# Fitting a minibinder to S-formylglutathione hydrolase

A lone tryptophan sits on a helix in this binding site on S-formylglutathione hydrolase from *Teladorsagia circumcincta*. The site also includes a glycine-rich stretch, a strand and other aromatic residues.

Target sequence: MGGHGAIAVGLKHPDLFKSISAFAPICHPINSKWGQKALKKYLGIDTKTWEQYDSSLLLKTYNGPSRKILIDQGASDEFLSDGQLQPESLKSTGSVTVEVRTQPEYDHSYYFVATFIGDHFKFHAATLKPQNL

Starting minibinder, 79 residues: QLYNVNPDFGIPFVPRDEDGIIKLALDLPPDPDEPPVSKLYVFIAKSVEELKELIRENLPEKDKEFVLEQIDKNPEYFQ

Predicted complex (target, then binder):
């Protein structure tokens, strides 16, 4: 639940986090084997409590200020092909713009993150200083 | 190849707010053989130097070196 946690926290606390980005997040953990295993371990078996920690569901019910989410996803990522990440579940709404960038020839690695992390820093800086775009 | 680790690494924030405060949340990967439940670190700092000290003090060694390197390689976004 790496990048998933960042998205969930950012959506739950718009007063603290003005922008959100993630690399290869688990986007719909309620509907993935790894996500269900993690949610059960940390929240127990009551699946109603899981909904408060699922980024795709939090996005659908978000009613705060408008915001943007930037996601980079490696096209050769083995967890993506195994169906664990499900970035298609994070669809833009009227108040939240979600940009999923699928990066060809990248896998699930820090090399992938290092390649694109500068774009994420630029993205976050632009939220506070728009003229730096 | 720089790194071969699980990078479900989230960066929800790096900007200075209106008071010049840096807030950085890092959602770091768990051990490879466990469910992908991450450790979330939230750093609140008045300067890049303070942010780096907080990272050095609190992140695991492998993650801190990567994060510090990315900050150093992108100084224009931490001004």
């Amino acid at each position: 639940m790496g990048g998933h946690g960042a998205i969930a926290v950012g959506l739950k606390h718009p007063d603290l986090f003005k922008s959100i980005s993630a690399f290869a997040p688990i986007c719909h953990p309620i509907n993935s084997k790894w996500g269900q295993k993690a949610l059960k371990k940390y929240l127990g078996i009551d699946t109603k409590t899981w909904e408060q920690y699922d980024s795709s569901l939090l996005l659908k019910t978000y009613n705060g200020p408008s915001r943007k989410i930037l996601i980079d996803q490696g096209a050769s990522d083995e967890f993506l092909s195994d169906g664990q990440l499900q970035p298609e579940s994070l669809k833009s709404t009227g108040s939240v713009t979600v940009e999923v960038r699928t990066q060809p020839e990248y896998d699930h690695s820090y090399y992938f993150v290092a390649t694109f992390i500068g774009d994420h820093f630029k993205f976050h800086a632009a939220t506070l200083k728009p003229q730096n775009l | 190849q720089l790194y071969n680790v699980n990078p479900d690494f989230g960066i929800p924030f790096v900007p200075r707010d209106e008071d010049g405060i840096i807030k950085l949340a890092l959602d770091l990967p768990p051990d490879p053989d466990e469910p992908p439940v991450s450790k979330l670190y939230v750093f609140i700092a008045k300067s890049v130097e303070e942010l780096k000290e907080l990272i050095r003090e609190n992140l695991p060694e492998k993650d801190k070196e990567f994060v510090l390197e990315q900050i150093d390689k992108n100084p224009e976004y931490f001004q």

All structures and binding effects here are computed, not measured. Each mutant is built from and compared with the best design so far, called the template. Substitutions are always in the binder.

## E34->W + P35->D + S38->H

Of these loop residues, only S38 steadily touches the target, hydrogen bonding to its M1 backbone. Predicted affinity turns out about unchanged, so the template stays. H38 keeps that bond and packs against M1, W34 and D35 make no steady contact, and binder V37 loses target Y42. Gain and loss may cancel.

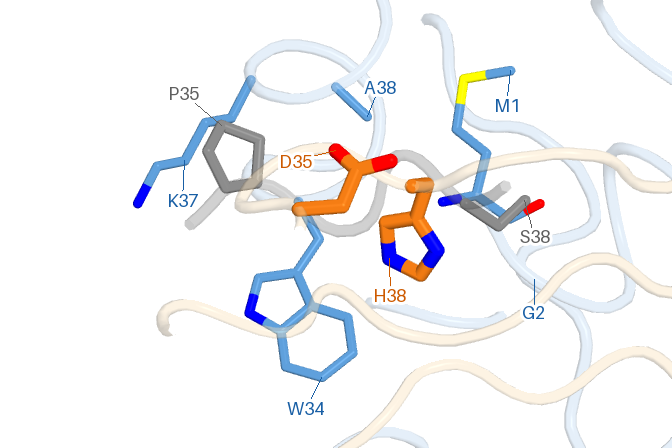
S38->H and P35->D near target M1, W34 and K37, with old side chains gray, new ones orange and target residues blue. The close-ups each come from a single predicted structure, whose polar contacts are dashed; the discussion ignores those that don't recur across predictions.

## F66->M

F66, on the binder's second helix, rests against target Y110, V113 and A114. The computed verdict is detrimental, and F66 stays. The mutant cannot be placed reliably, but this patch may prefer a broad ring to a flexible chain.

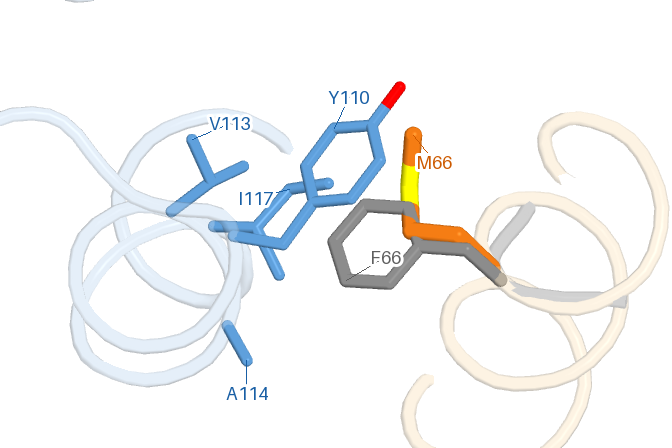
F66->M overlaid on the template's pose, with target Y110, V113 and A114.

## P12->L

P12, in the first strand, touches target A6. Modelled binding is enhanced, making this mutant the template. The pose shifts, and L12 reaches target A6, V9, F17 and I20. Leucine probably fills a hydrophobic patch that proline cannot span.

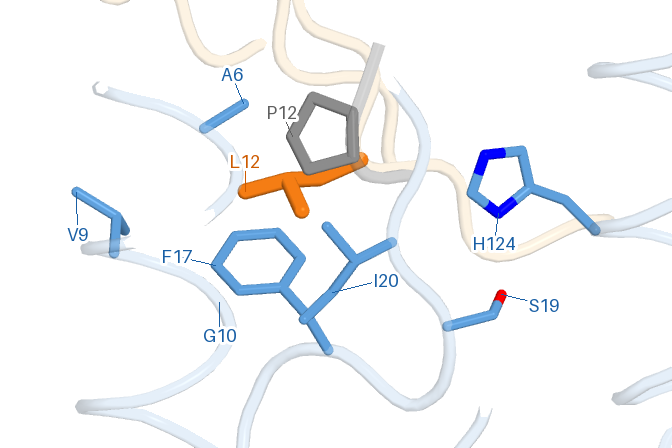
P12->L among target A6, V9, F17 and I20.

## I11->G + L12->I + P15->T

Alongside L12 and its patch, I11 pairs backbones with target S21 and touches I117, while P15 meets target H124, A125 and L128. Together, the substitutions appear to disfavor predicted binding strongly and are dropped. No dependable pose emerges. Glycine may loosen the strand, but the blame cannot be apportioned.

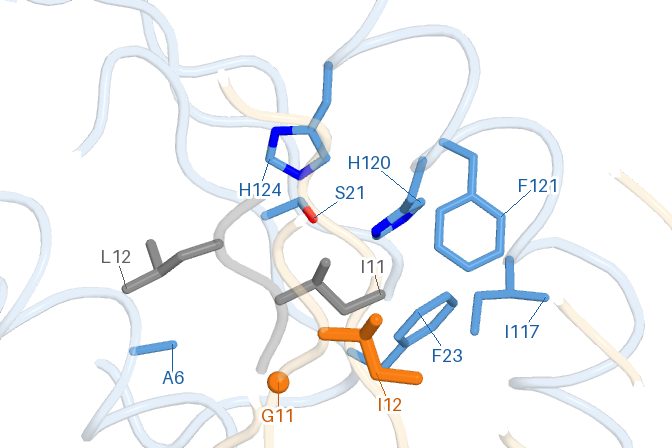
L12->I and I11->G overlaid on the template's pose, with target A6, S21 and I117.

## P36->M

Loop residue P36 lies against target K41 and Y42, its backbone hydrogen bonding to the latter. Predicted affinity comes out much the same, and the template stands. M36 meets target W34 instead, apparently an even trade.

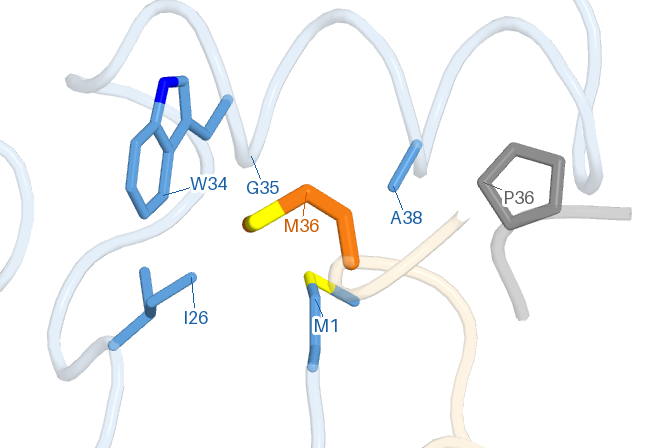
P36->M near target W34 and A38, with the old binder overlaid on the new pose.

## D27->F

D27, in the second strand, touches target G2, G5 and A6 and hydrogen bonds to the G5 and A6 backbones. The substitution is computed to be inconsequential and is not kept. F27 loses those bonds but reaches target V9, while binder D8 pairs backbones with target G2, perhaps compensating.

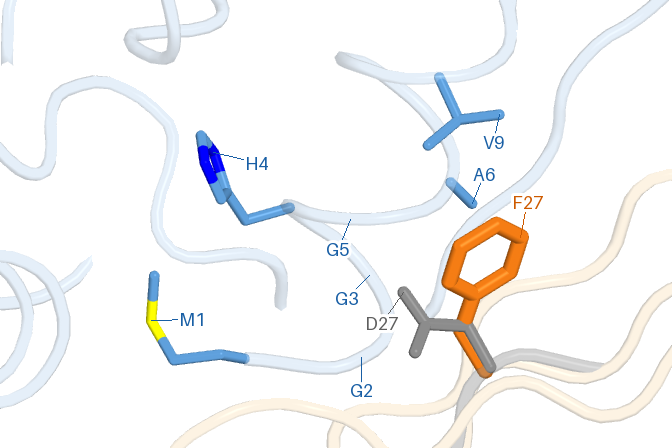
D27->F beside target G2, G5, A6 and V9.

## V5->K + N6->L + I11->A

Loop residues V5 and N6 graze target H108 and W34, respectively, while I11 holds target S21 and I117. Modelled binding is diminished, so the template stays. K5 finds no steady partner, L6 meets target H108, and A11 only brushes the target. Losing the strand pairing is a plausible cause, though it is not isolated and other contacts also shift.

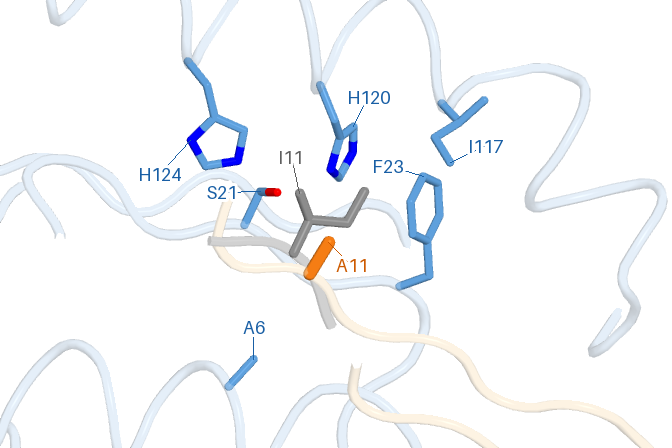
I11->A near target S21, F23 and I117.

## N74->E

Loop residue N74 leans on target F121. Taken alone, the substitution is predicted to disfavor binding and is dropped. E74 keeps F121 and adds target G118, so the contacts do not explain the loss. A charge may be costly beside this nonpolar surface.

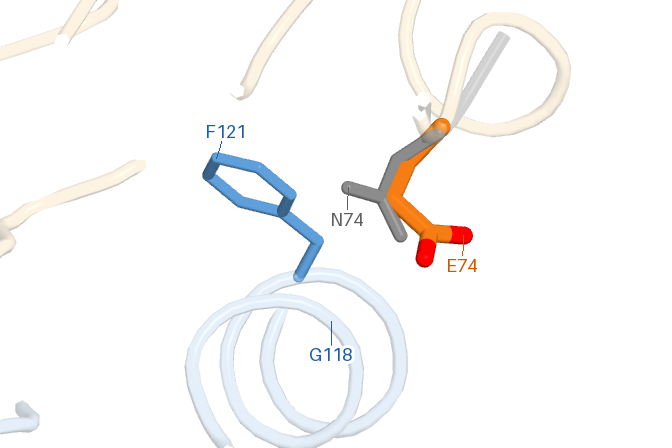
N74->E beside target G118 and F121.

## Y3->F + D27->L + F66->K

Loop residue Y3 touches target F79, D27 bonds to the glycine-rich stretch, and F66 covers target Y110, V113 and A114. Predicted affinity turns out far lower, and none is kept. There is no trustworthy pose. Lysine on a hydrophobic patch is a reasonable suspect, given the methionine result, but the other substitutions may contribute.

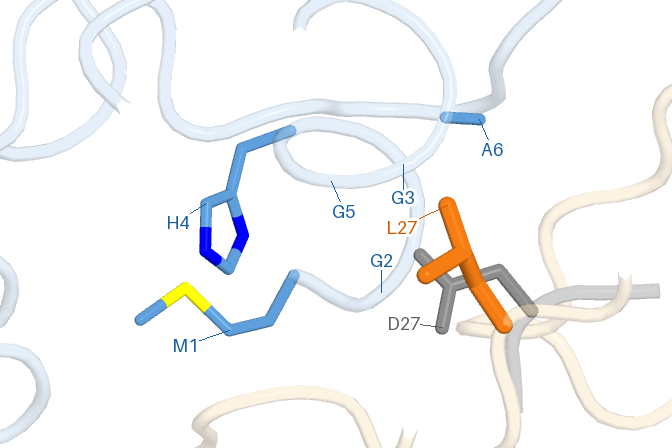
D27->L near target G2, G5 and A6.

## D27->T

D27 again starts against target G2, G5 and A6. The computed verdict is neutral, leaving aspartate in place. T27 keeps the packing and hydrogen bonds to the target's G2 backbone instead. With phenylalanine also tolerated, the charge seems dispensable.

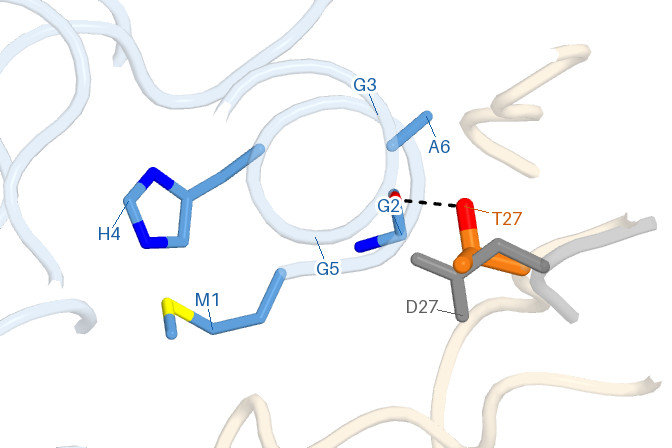
D27->T beside target G2, G5 and A6.

## D8->S

D8, in the loop before the first strand, touches target M1 and G2 and bonds to the G2 backbone. Modelled binding is enhanced, and S8 joins the template. It still touches G2 but bonds to the target's A24 backbone, while binder D27 gains a bond to target G3. A small, neutral hydroxyl side chain may fit better among these backbone groups.

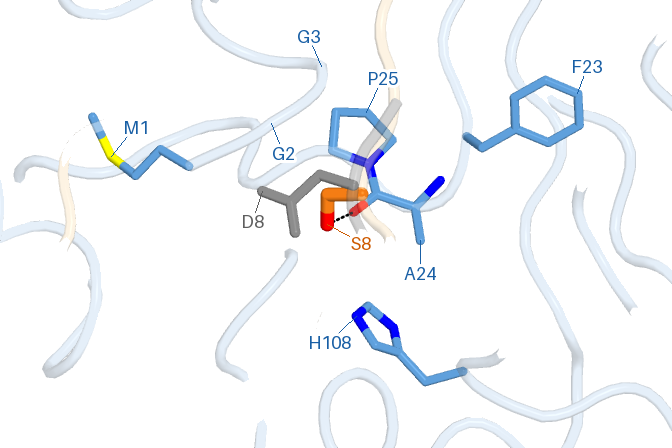
D8->S among target M1, G2 and A24.

## F9->L

F9, in the first strand, pairs backbones with target F23 and packs against F23, Y110 and V113. On its own, the substitution appears neutral for predicted binding and is not adopted. L9 retains only the F23 contacts, and binder A25 loses target F17. Backbone pairing may matter more here than the ring.

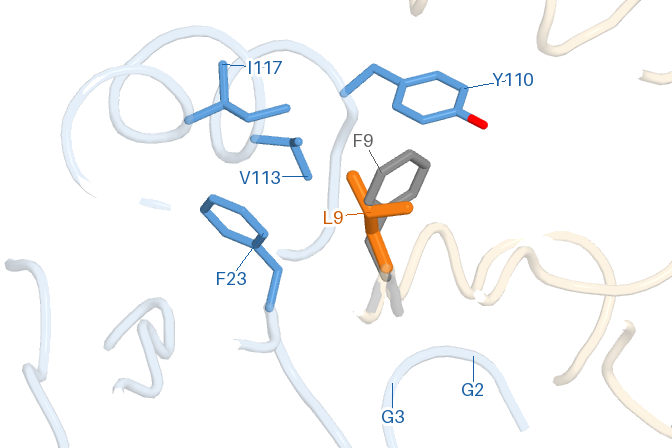
F9->L near target F23, Y110 and V113.

## F9->L + P15->Y + P36->F

In this template, F9 holds target F23, Y110 and V113, P15 touches target A125 and L128, and P36 meets target K37 and A38. Predicted affinity turns out higher, and all three carry forward.

L9 keeps target F23, and Y15 keeps target L128. F36 pairs backbones with target M1 and nestles against M1, I26 and W34, while binder E34 gains a salt bridge to target K41. Since leucine alone is neutral, the new aromatic packing is an attractive explanation, but no single substitution can claim the gain.

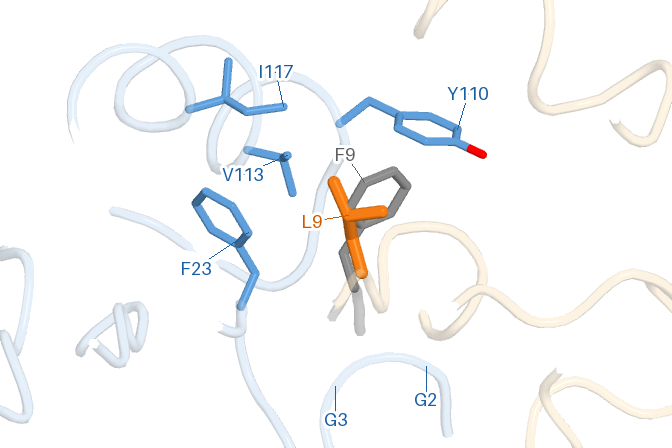
F9->L in the triple mutant, with target F23, Y110 and V113.

## S8->D + L9->F + L12->P

These substitutions restore starting residues where S8 skims target G2, A24 and nearby residues, L9 pairs with target F23, and L12 fills its hydrophobic patch. The computed verdict is strongly detrimental, so the template stands. D8 bonds to target G2 and F9 keeps the pairing, but P12 merely grazes target S21 and H124. The single mutants point to positions 12 and 8 as the likelier causes.

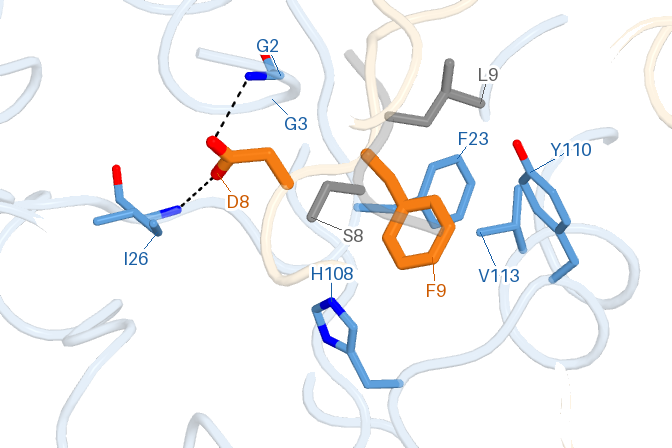
S8->D and L9->F near target G2, F23 and Y110.

## D63->E

D63, on the second helix, hydrogen bonds to target Y110. Modelled binding is essentially unaffected, and D63 stays. E63 only brushes Y110, while binder F36 trades target W34 for H4 and A38. The hydrogen bond may contribute little.

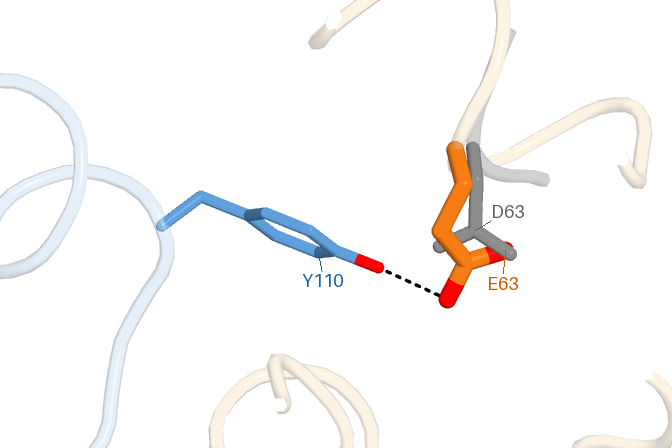
D63->E beside target Y110.

## E34->D

Binder loop residue E34 forms a salt bridge with target K41 and a hydrogen bond with target Y42. Taken alone, the substitution is predicted to favor binding and is kept. D34 gives up the salt bridge but both bonds to and packs against Y42, and binder F36 gains target A38. The shorter side chain may let the loop settle closer.

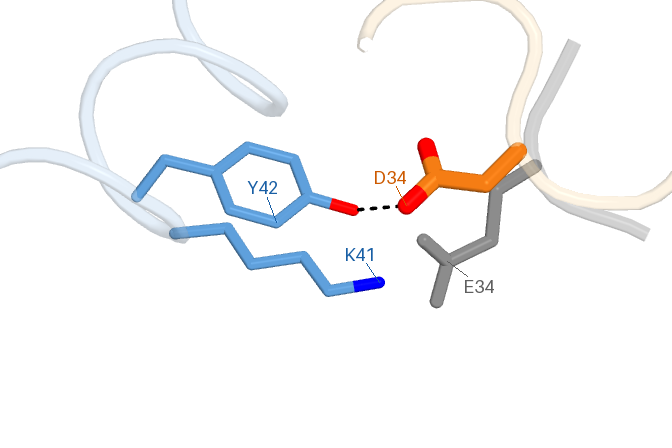
E34->D beside target K41 and Y42.

## The resulting design

The best design carries D8->S + F9->L + P12->L + P15->Y + E34->D + P36->F. It is predicted to bind far better than the start, with a confidently modelled interface.

Final sequence: QLYNVNPSLGILFVYRDEDGIIKLALDLPPDPDDPFVSKLYVFIAKSVEELKELIRENLPEKDKEFVLEQIDKNPEYFQ

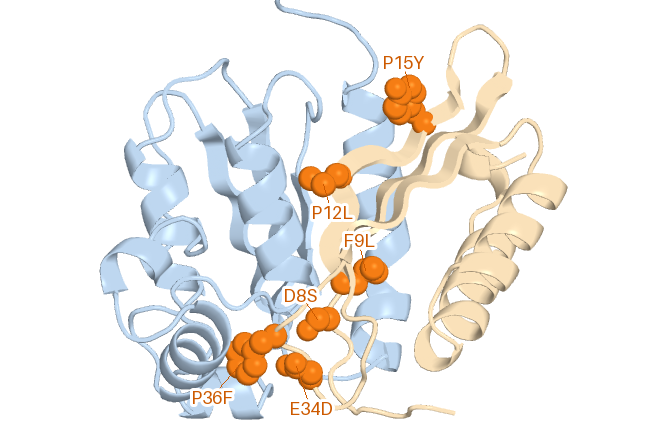
The final complex, with the target pale blue, the binder pale orange and substituted side chains as orange spheres.

## What this target wants

The predictions favor a binder strand whose positions 9 and 11 pair with the backbone of target F23 and S21. Leucine or phenylalanine serves at 9, isoleucine suits 11, and leucine at 12 fills the patch formed by target A6, V9, F17 and I20. Just before the strand, serine is preferred to aspartate at 8.

Elsewhere, they favor phenylalanine at binder position 66, against target Y110, V113 and A114, and aspartate over glutamate at 34, beside target Y42. Aromatics at binder positions 15 and 36 are supported only in combination, while 27 and 63 tolerate the single substitutions tried.

The predictions argue against proline at binder position 12, methionine at 66 and glutamate at 74. Less certainly, because the evidence comes from combined substitutions, they also discourage lysine at 66 and very small residues at 11.